# Side-chain replacements in a minibinder against an HK97 gp10 family protein

The target is a phage protein of the HK97 gp10 family from Actinoplanes.

Target sequence: MIGVETDGQALKKVARALRDEEDGKALARDLGKSIRKALEPAVIEARAGIMGMPSMGLPVEGQPLRQAISRRIKAQARLSGRAPGARVRVTKKGMPRGFELAARRTNRRKGWRHPVHGNTEKWVQQIGQPGWFDDPMRRGRPRYRAAVLTAMNEAARRITRKV

Starting binder: NEDEELLKELVEGLMDLMARLEEEEEEDDDDEDDDEESFNTGLSKEDMFRELLRMFAKLLGIEVSF

Folding the sequences together gives this model.
Amino acid sequence: MIGVETDGQALKKVARALRDEEDGKALARDLGKSIRKALEPAVIEARAGIMGMPSMGLPVEGQPLRQAISRRIKAQARLSGRAPGARVRVTKKGMPRGFELAARRTNRRKGWRHPVHGNTEKWVQQIGQPGWFDDPMRRGRPRYRAAVLTAMNEAARRITRKV
Amino acid sequence: NEDEELLKELVEGLMDLMARLEEEEEEDDDDEDDDEESFNTGLSKEDMFRELLRMFAKLLGIEVSF
């Protein structure tokens, strides 16, 4: 028999690789990495959004907050929970005390007030920029969706070639 | 009928791939839902499964309908 591989034989090899515990884990890891990489432009746009937010008073005083939020913008291929799917998220973990909600508040309000160091007699106004996250994400959604689909297709091609 | 068996094997393999992807992404980081901002590209788990199935079917020469 001349070594001609049929589509059925290739499919069985792909299915076997996907179901194998070790090979399947490596393929899933590669897929997740590819999806997150495809969303890097979205992460960059969201970071540009928060870094463009005006600060209250002196620009230097507001920059650590913007940087803290910026560093917590991440791509994820989440498949369960409240917002499943290929997504971009802003986490609160590791935010300075009292600012755990800053990413949400700056995205949804022009500003809010909070006590200085827990001193209820001294308050400061924190500037927000409604839509700094939502607007660039919505504006780019078709582009980011297409990038993820392209990355998934490239991963499928890699899997098919290797088997 | 042979194509149906092959498609079933592919579907089962893709289900395993998606489950493993879910497990990998859950271990990366945090689990906060209600205090974060989040943007979904519109590619849910089901959408990603269907698109991957379509992609593999095309690469492997199998007809599928959705």
């Amino acid at each position: 028999m001349i070594g001609v591989e049929t589509d059925g034989q290739a499919l069985k090899k792909v299915a076997r690789a996907l179901r194998d515990e070790e090979d399947g884990k490596a393929l899933a890891r590669d897929l997740g990495k590819s999806i997150r990489k495809a969303l890097e432009p979205a992460v960059i746009e969201a970071r540009a959004g928060i870094m463009g937010m005006p600060s209250m008073g002196l620009p230097v005083e507001g920059q650590p907050l913007r940087q803290a939020i910026s560093r917590r913008i991440k791509a994820q291929a989440r498949l369960s929970g409240r917002a499943p799917g290929a997504r971009v998220r802003v986490t609160k973990k590791g935010m300075p005390r009292g600012f755990e909600l800053a990413a949400r508040r700056t995205n949804r309000r022009k500003g809010w007030r909070h006590p200085v160091h827990g001193n209820t007699e001294k308050w400061v106004q924190q500037i927000g920029q409604p839509g700094w996250f939502d607007d660039p994400m919505r504006r780019g959604r078709p582009r980011y969706r297409a990038a993820v689909l392209t990355a998934m297709n490239e991963a499928a091609r890699r899997i098919t070639r290797k088997v | 009928n042979e194509d149906e068996e092959l498609l079933k094997e592919l579907v089962e393999g893709l289900m395993d791939l998606m489950a493993r992807l879910e497990e990998e992404e859950e271990e990366d980081d945090d689990d906060e839902d209600d205090d974060e901002e989040s943007f979904n590209t519109g590619l849910s788990k089901e959408d990603m499964f269907r698109e991957l199935l379509r992609m593999f079917a095309k690469l492997l020469g199998i007809e599928v309908s959705f």

All structures and effects below are computational predictions about the binding interface, not measurements.

## 1. Positions 20 and 43

Replacing binder residues with R20N and L43V leaves predicted affinity about the same, so the starting design remains the baseline. N20 loses arginine's hydrogen bonds to the target backbone at L18–D20. In the binder's loop, V43 preserves the backbone bond to target A86 and contact with R145, V148 and L149, suggesting that a smaller hydrophobic side chain suffices.

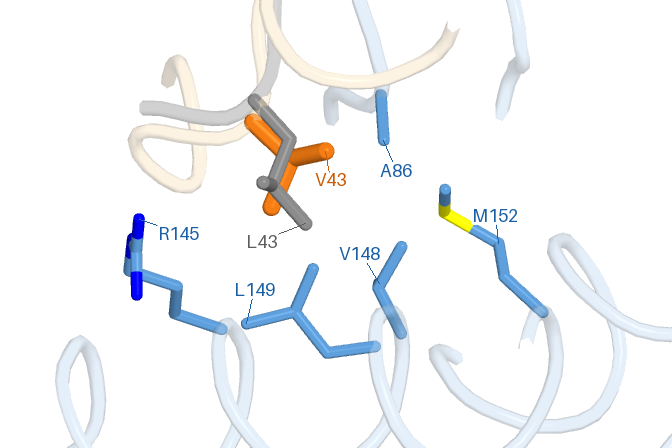
L43V beside target A86, R145, V148 and L149, with the old side chain gray, the new one orange and target residues blue. Each close-up shows one of several predicted models, with close polar atoms joined by dashes; only those that persist from model to model count as bonds in the text.

## 2. Positions 35 and 37

With D35S and E37M, predicted affinity decreases. Binder loop residue 35 has little contact either way. M37 keeps the backbone bond to target V90 and reaches W132, but gives up glutamate's bonds to N107 and R108. Both replacements remove negative charge near a basic surface, which may contribute.

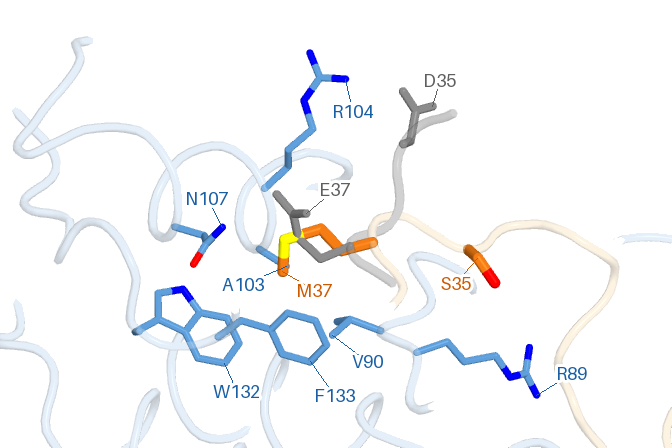
E37M and D35S near target V90, R104, N107 and W132.

## 3. Positions 6 and 37

The L6D, E37A mutant shows little change in predicted affinity. On the binder's first helix, D6 retains target L11 but loses G8 and K12. A37 keeps its backbone bond to target V90 without the R108 salt bridge, so losing that bridge is unlikely to explain the previous mutant by itself.

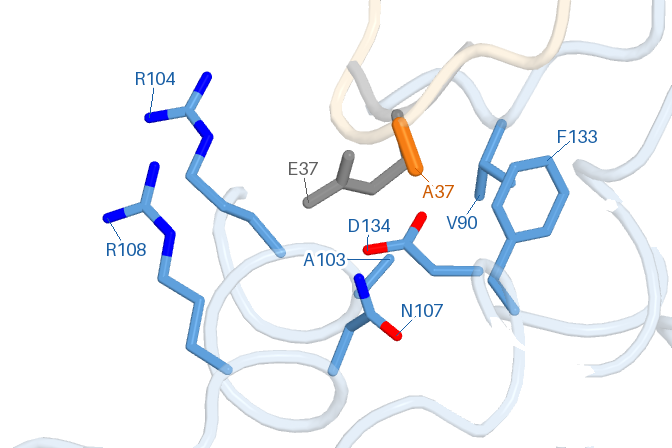
E37A near target V90, N107, R108 and F133.

## 4. Positions 25 and 36

Predicted affinity holds steady with E25D and E36N. The shorter D25 trades a salt bridge with target R36 for hydrogen bonds to Q76 and the R78 backbone. N36 adds bonds to the target backbone at V90, E100 and R104, without net benefit.

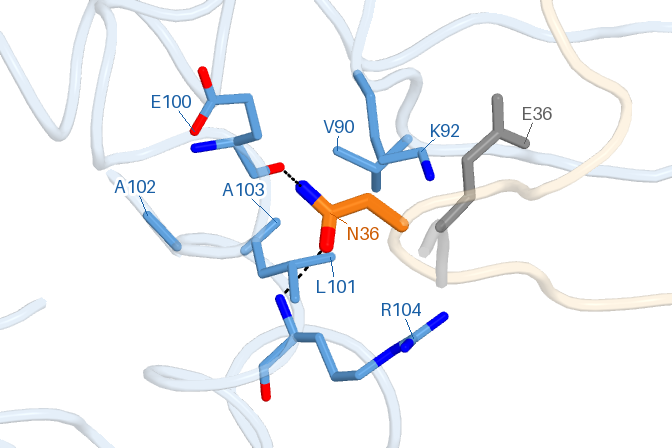
E36N near target V90, K92, E100 and R104.

## 5. Positions 25 and 56

E25K together with F56N decreases predicted affinity. K25 loses the salt bridge to target R36, whose charge it now shares. On the binder's second helix, F56 lies against target V14, A156 and I159, whereas the small, polar N56 reaches only A156. Either loss could be responsible.

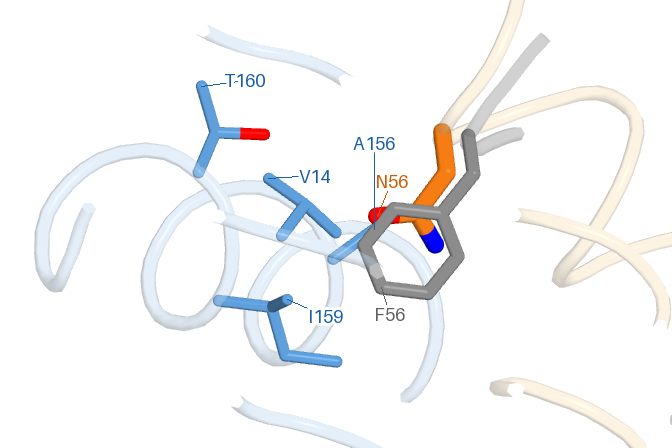
F56N near target V14, A156 and I159.

## 6. Positions 38 and 44

For S38V and S44N, predicted affinity increases, and this mutant becomes the baseline. V38 rests against target R87, which serine only grazes. Valine also favors strand geometry and may steady the binder's short strand. Residue 44 remains at the fringe of target P84 and G85, but the two contributions cannot be separated.

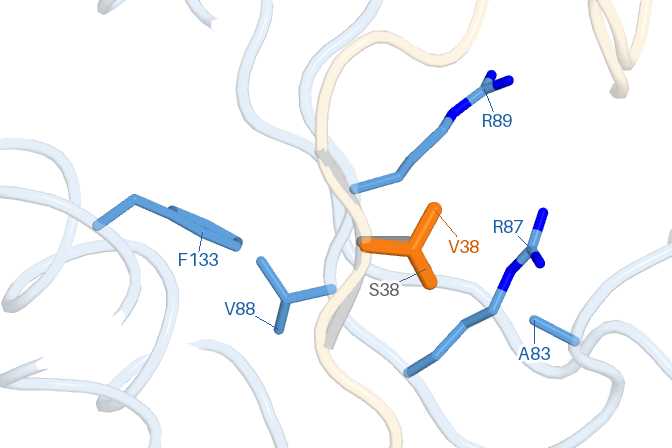
S38V near target R87, V88 and R89.

## 7. Positions 16 and 21

Introducing D16Y and L21G decreases predicted affinity. Y16 still meets target R19 but cannot form aspartate's salt bridge. G21 gives up leucine's hydrophobic contacts with target L31 and L79, and glycine may also loosen the binder's first helix.

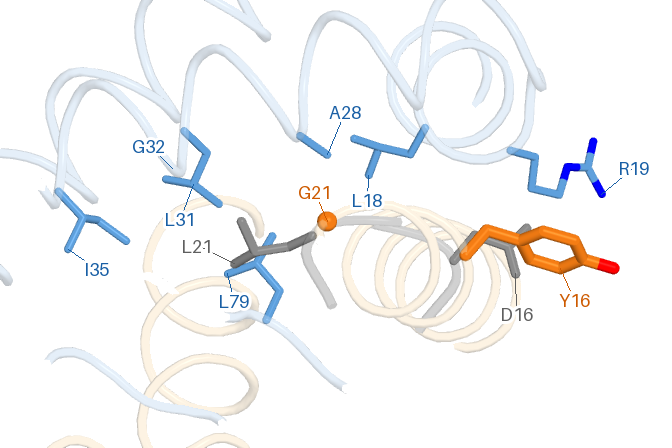
L21G and D16Y near target R19, A28, L31 and L79.

## 8. Positions 32 and 55

E32D with M55I makes no clear difference to predicted affinity. D32 keeps the salt bridge to target R78 and adds one to R87. I55 slides from target L149 and M152 toward A156, retaining N153. Both preserve the original chemistry, which may explain the tolerance.

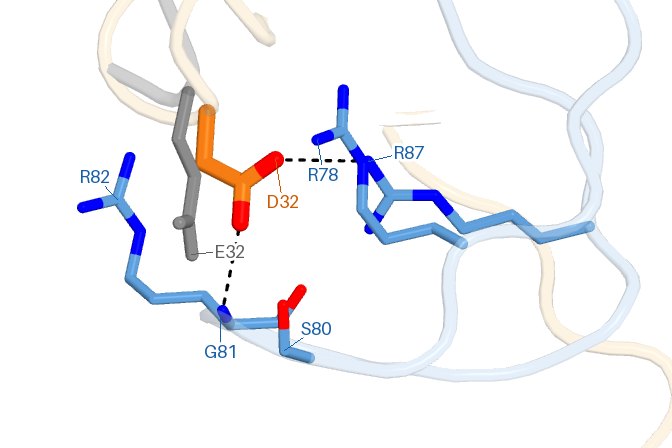
E32D near target R78, R82 and R87.

## 9. Positions 24 and 32

Predicted affinity decreases with E24P and E32S. P24 loses contact with target R29, and S32 loses the salt bridge to R78 and backbone bond to R82. Proline also lacks the amide hydrogen needed within a helix, so distortion may compound the lost charge pairs.

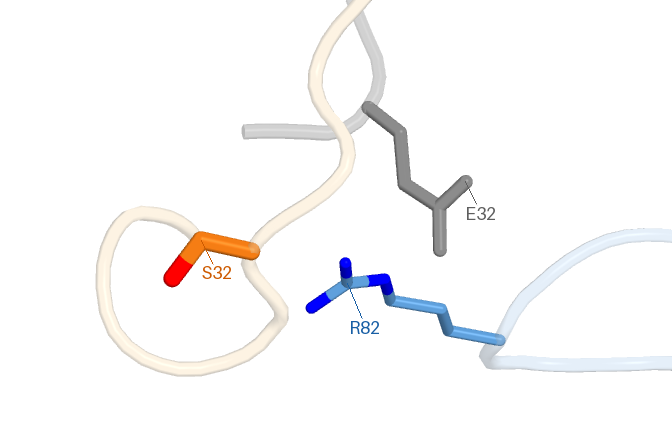
E32S near target R82, with the old binder laid onto the new pose.

## 10. Positions 33 and 39

The D33E, F39W mutant matches the baseline in predicted affinity. Binder residue 33 stays peripheral. W39 reproduces phenylalanine's backbone bond to target V88 and its contacts with F133, M137, R141 and Y144, so this pocket appears to accept a larger ring.

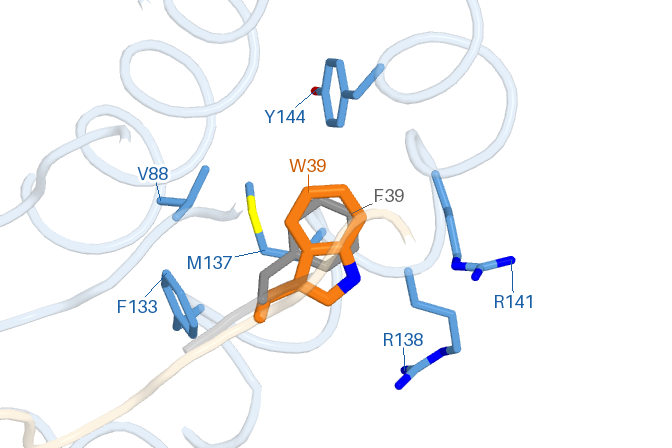
F39W among target V88, F133, M137, R141 and Y144.

## 11. Positions 9 and 24

With E9P and E24D, predicted affinity is essentially unchanged. P9 gains contact with target L11, while the shorter D24 loses the salt bridge to R29. That bridge appears dispensable, unless the two effects cancel.

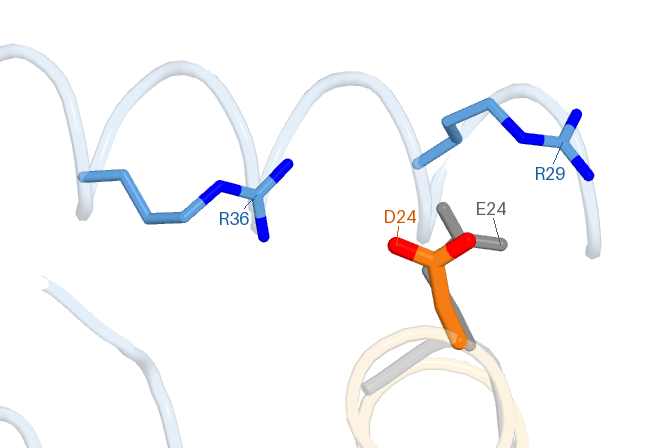
E24D near target R29 and R36.

## 12. Positions 24 and 37

E24I and E37D increase predicted affinity, and both join the baseline. I24 exchanges the salt bridge for nonpolar contact with target A28 and R29. D37 keeps its backbone bond to target V90 and turns from N107 and R108 toward A103 and the R104 backbone. Binder D29 and D31 also gain salt bridges to target R87 and R89, respectively. Added packing, a better-seated loop or both could explain the gain.

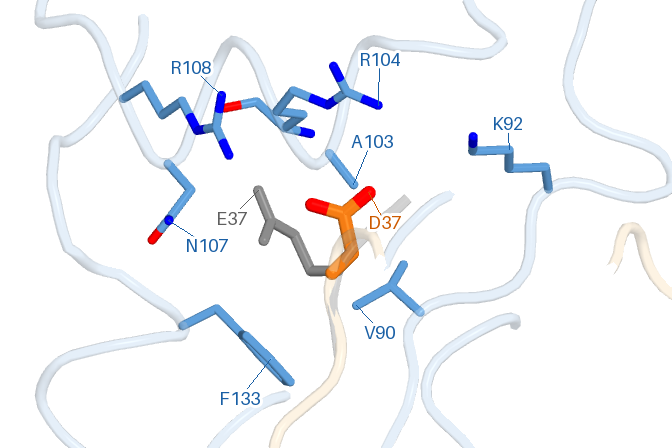
E37D near target V90, A103, R104 and R108.

## 13. Positions 43 and 51

Predicted affinity decreases sharply with L43K and E51V. K43 loses the backbone bond to target A86 and contact with V148 and L149, while V51 draws back from L149. Since valine is tolerated at binder position 43, a positive charge in this hydrophobic site beside target R145 is a plausible cause.

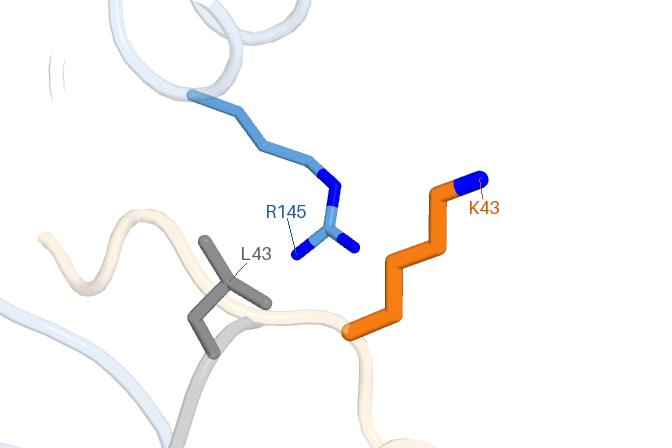
L43K near target R145, with the old binder laid onto the new pose.

## 14. Positions 6 and 60

L6Y and L60M leave predicted affinity near the baseline. Y6 covers the same target residues as leucine: G8, L11 and K12. M60 keeps target A10 and L11, exchanging V14 for D7 and T160. Both sites seem to accept other bulky side chains.

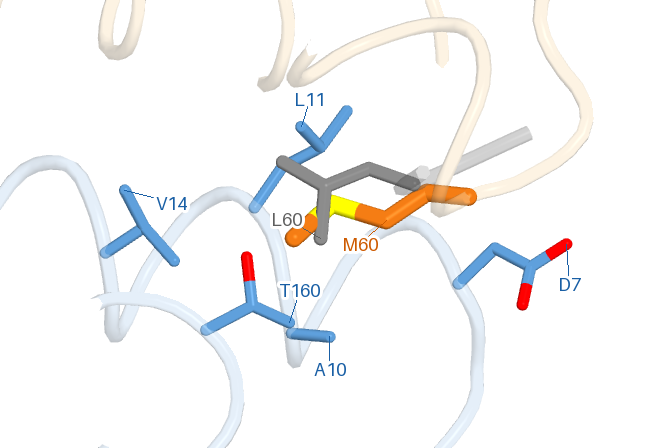
L60M near target D7, A10, L11, V14 and T160.

## 15. Positions 29 and 40

The D29P, N40A pair decreases predicted affinity. P29 abandons salt bridges with target R78, R87 and R89, and a hydrogen bond to Q76. A40 cannot reproduce asparagine's bonds to the target backbone at A83 and P84. Both losses probably weaken the hold on this strand and loop region.

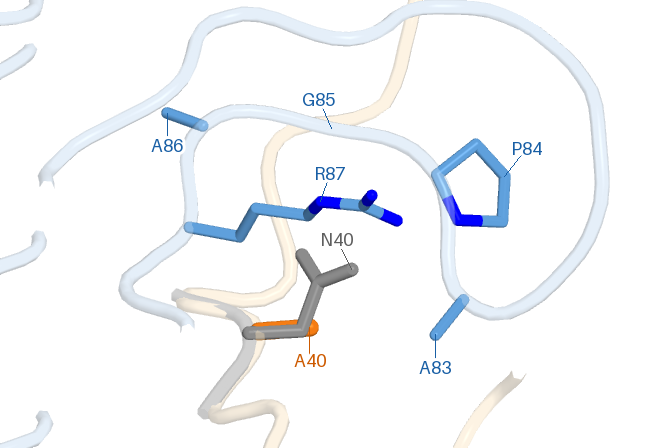
N40A near target A83, P84 and R87.

## 16. Positions 6 and 22

Little happens to predicted affinity with L6M and E22Q. M6 keeps target G8 and L11 but loses K12. Q22 lies against target L79 and S80 just as glutamate does, suggesting that charge matters little there.

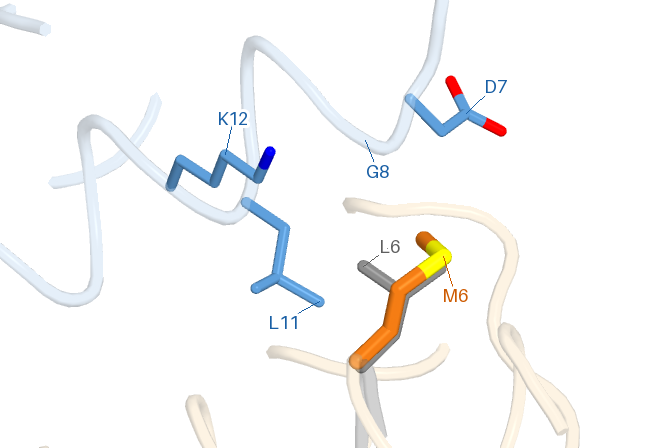
L6M near target G8, L11 and K12.

## 17. Positions 21 and 56

L21N combined with F56K decreases predicted affinity steeply. The complex cannot be modelled reliably, so the new contacts are unknown. In the baseline, binder L21 meets target A28, L31 and L79, and F56 meets V14, A156 and I159. Making both polar plausibly removes an anchor from each binder helix.

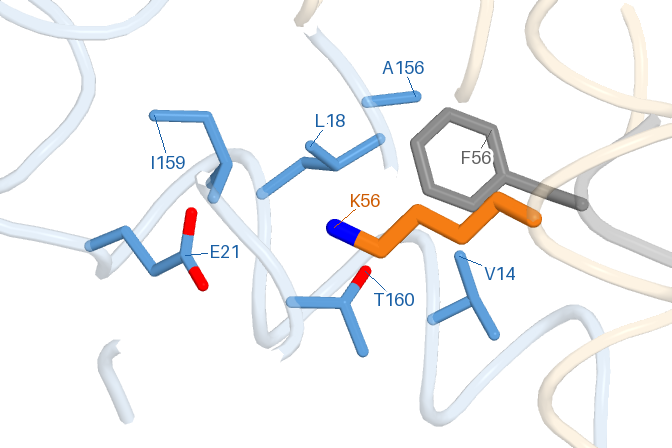
F56K with target V14, A156 and I159.

## 18. Positions 39 and 62

Predicted affinity stays level with F39W and I62V. Tryptophan again preserves the contacts with target V88, F133, M137, R141 and Y144. Near the binder's end, the smaller V62 largely withdraws from target L11 at no evident cost.

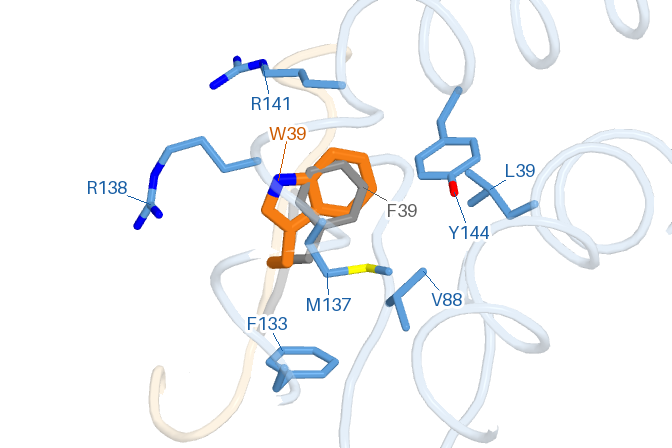
F39W among target V88, F133, M137 and Y144.

## 19. Positions 13 and 56

G13Y and F56Y bring a large decrease in predicted affinity. Y13 contacts target V14 and L18, but binder E12 and D16 lose their salt bridges to R19. Y56 bonds to the target's A156 backbone while losing V14 and I159. The added bulk may displace the first helix, and the hydroxyl may suit the nonpolar site poorly.

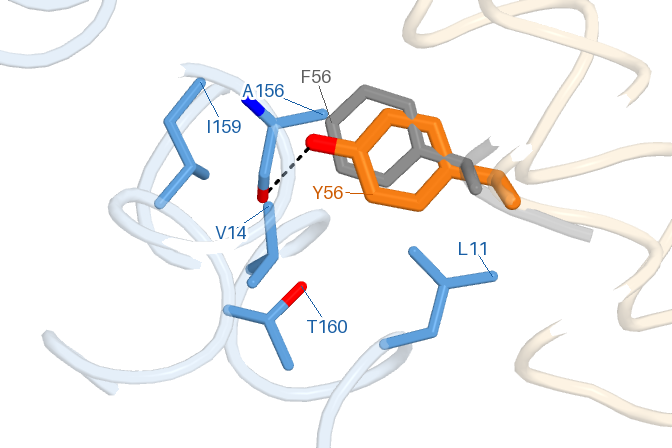
F56Y near target V14, A156 and I159.

## What this target wants from a binder

The best design carries E24I, E37D, S38V and S44N, and its predicted affinity is far higher than at the start.

Final binder: NEDEELLKELVEGLMDLMARLEEIEEEDDDDEDDDEDVFNTGLNKEDMFRELLRMFAKLLGIEVSF

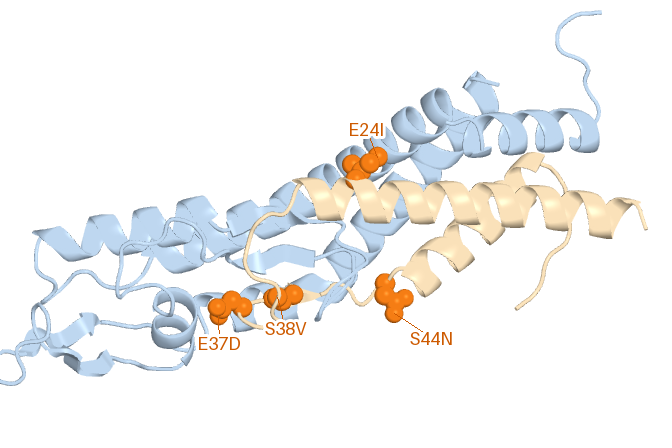
The final complex, with the target pale blue, the binder pale orange and side chains that differ from the start as orange spheres.

The predictions favor hydrophobic anchors on both binder helices. L17 and L21 cover the surface around target A28 and L31, with I24 alongside, while F56 meets V14, A156 and I159. Every mutant altering L21 or F56 has lower predicted affinity, although each includes a second replacement.

Between the helices, the models favor an extended segment bonded to the target backbone at V90, V88 and A86. It suits aspartate at binder position 37, valine at 38, phenylalanine or tryptophan at 39, asparagine at 40, and leucine or valine at 43. The preceding loop is best kept acidic, particularly D29 and D31, to complement target R78, R87 and R89. Binder position 6 is comparatively permissive.

The predictions argue against polar groups at binder positions 21 and 56, lysine at 25 or 43, glycine at 21, proline at 24 or 29, and bulk at 13, each inferred from paired replacements.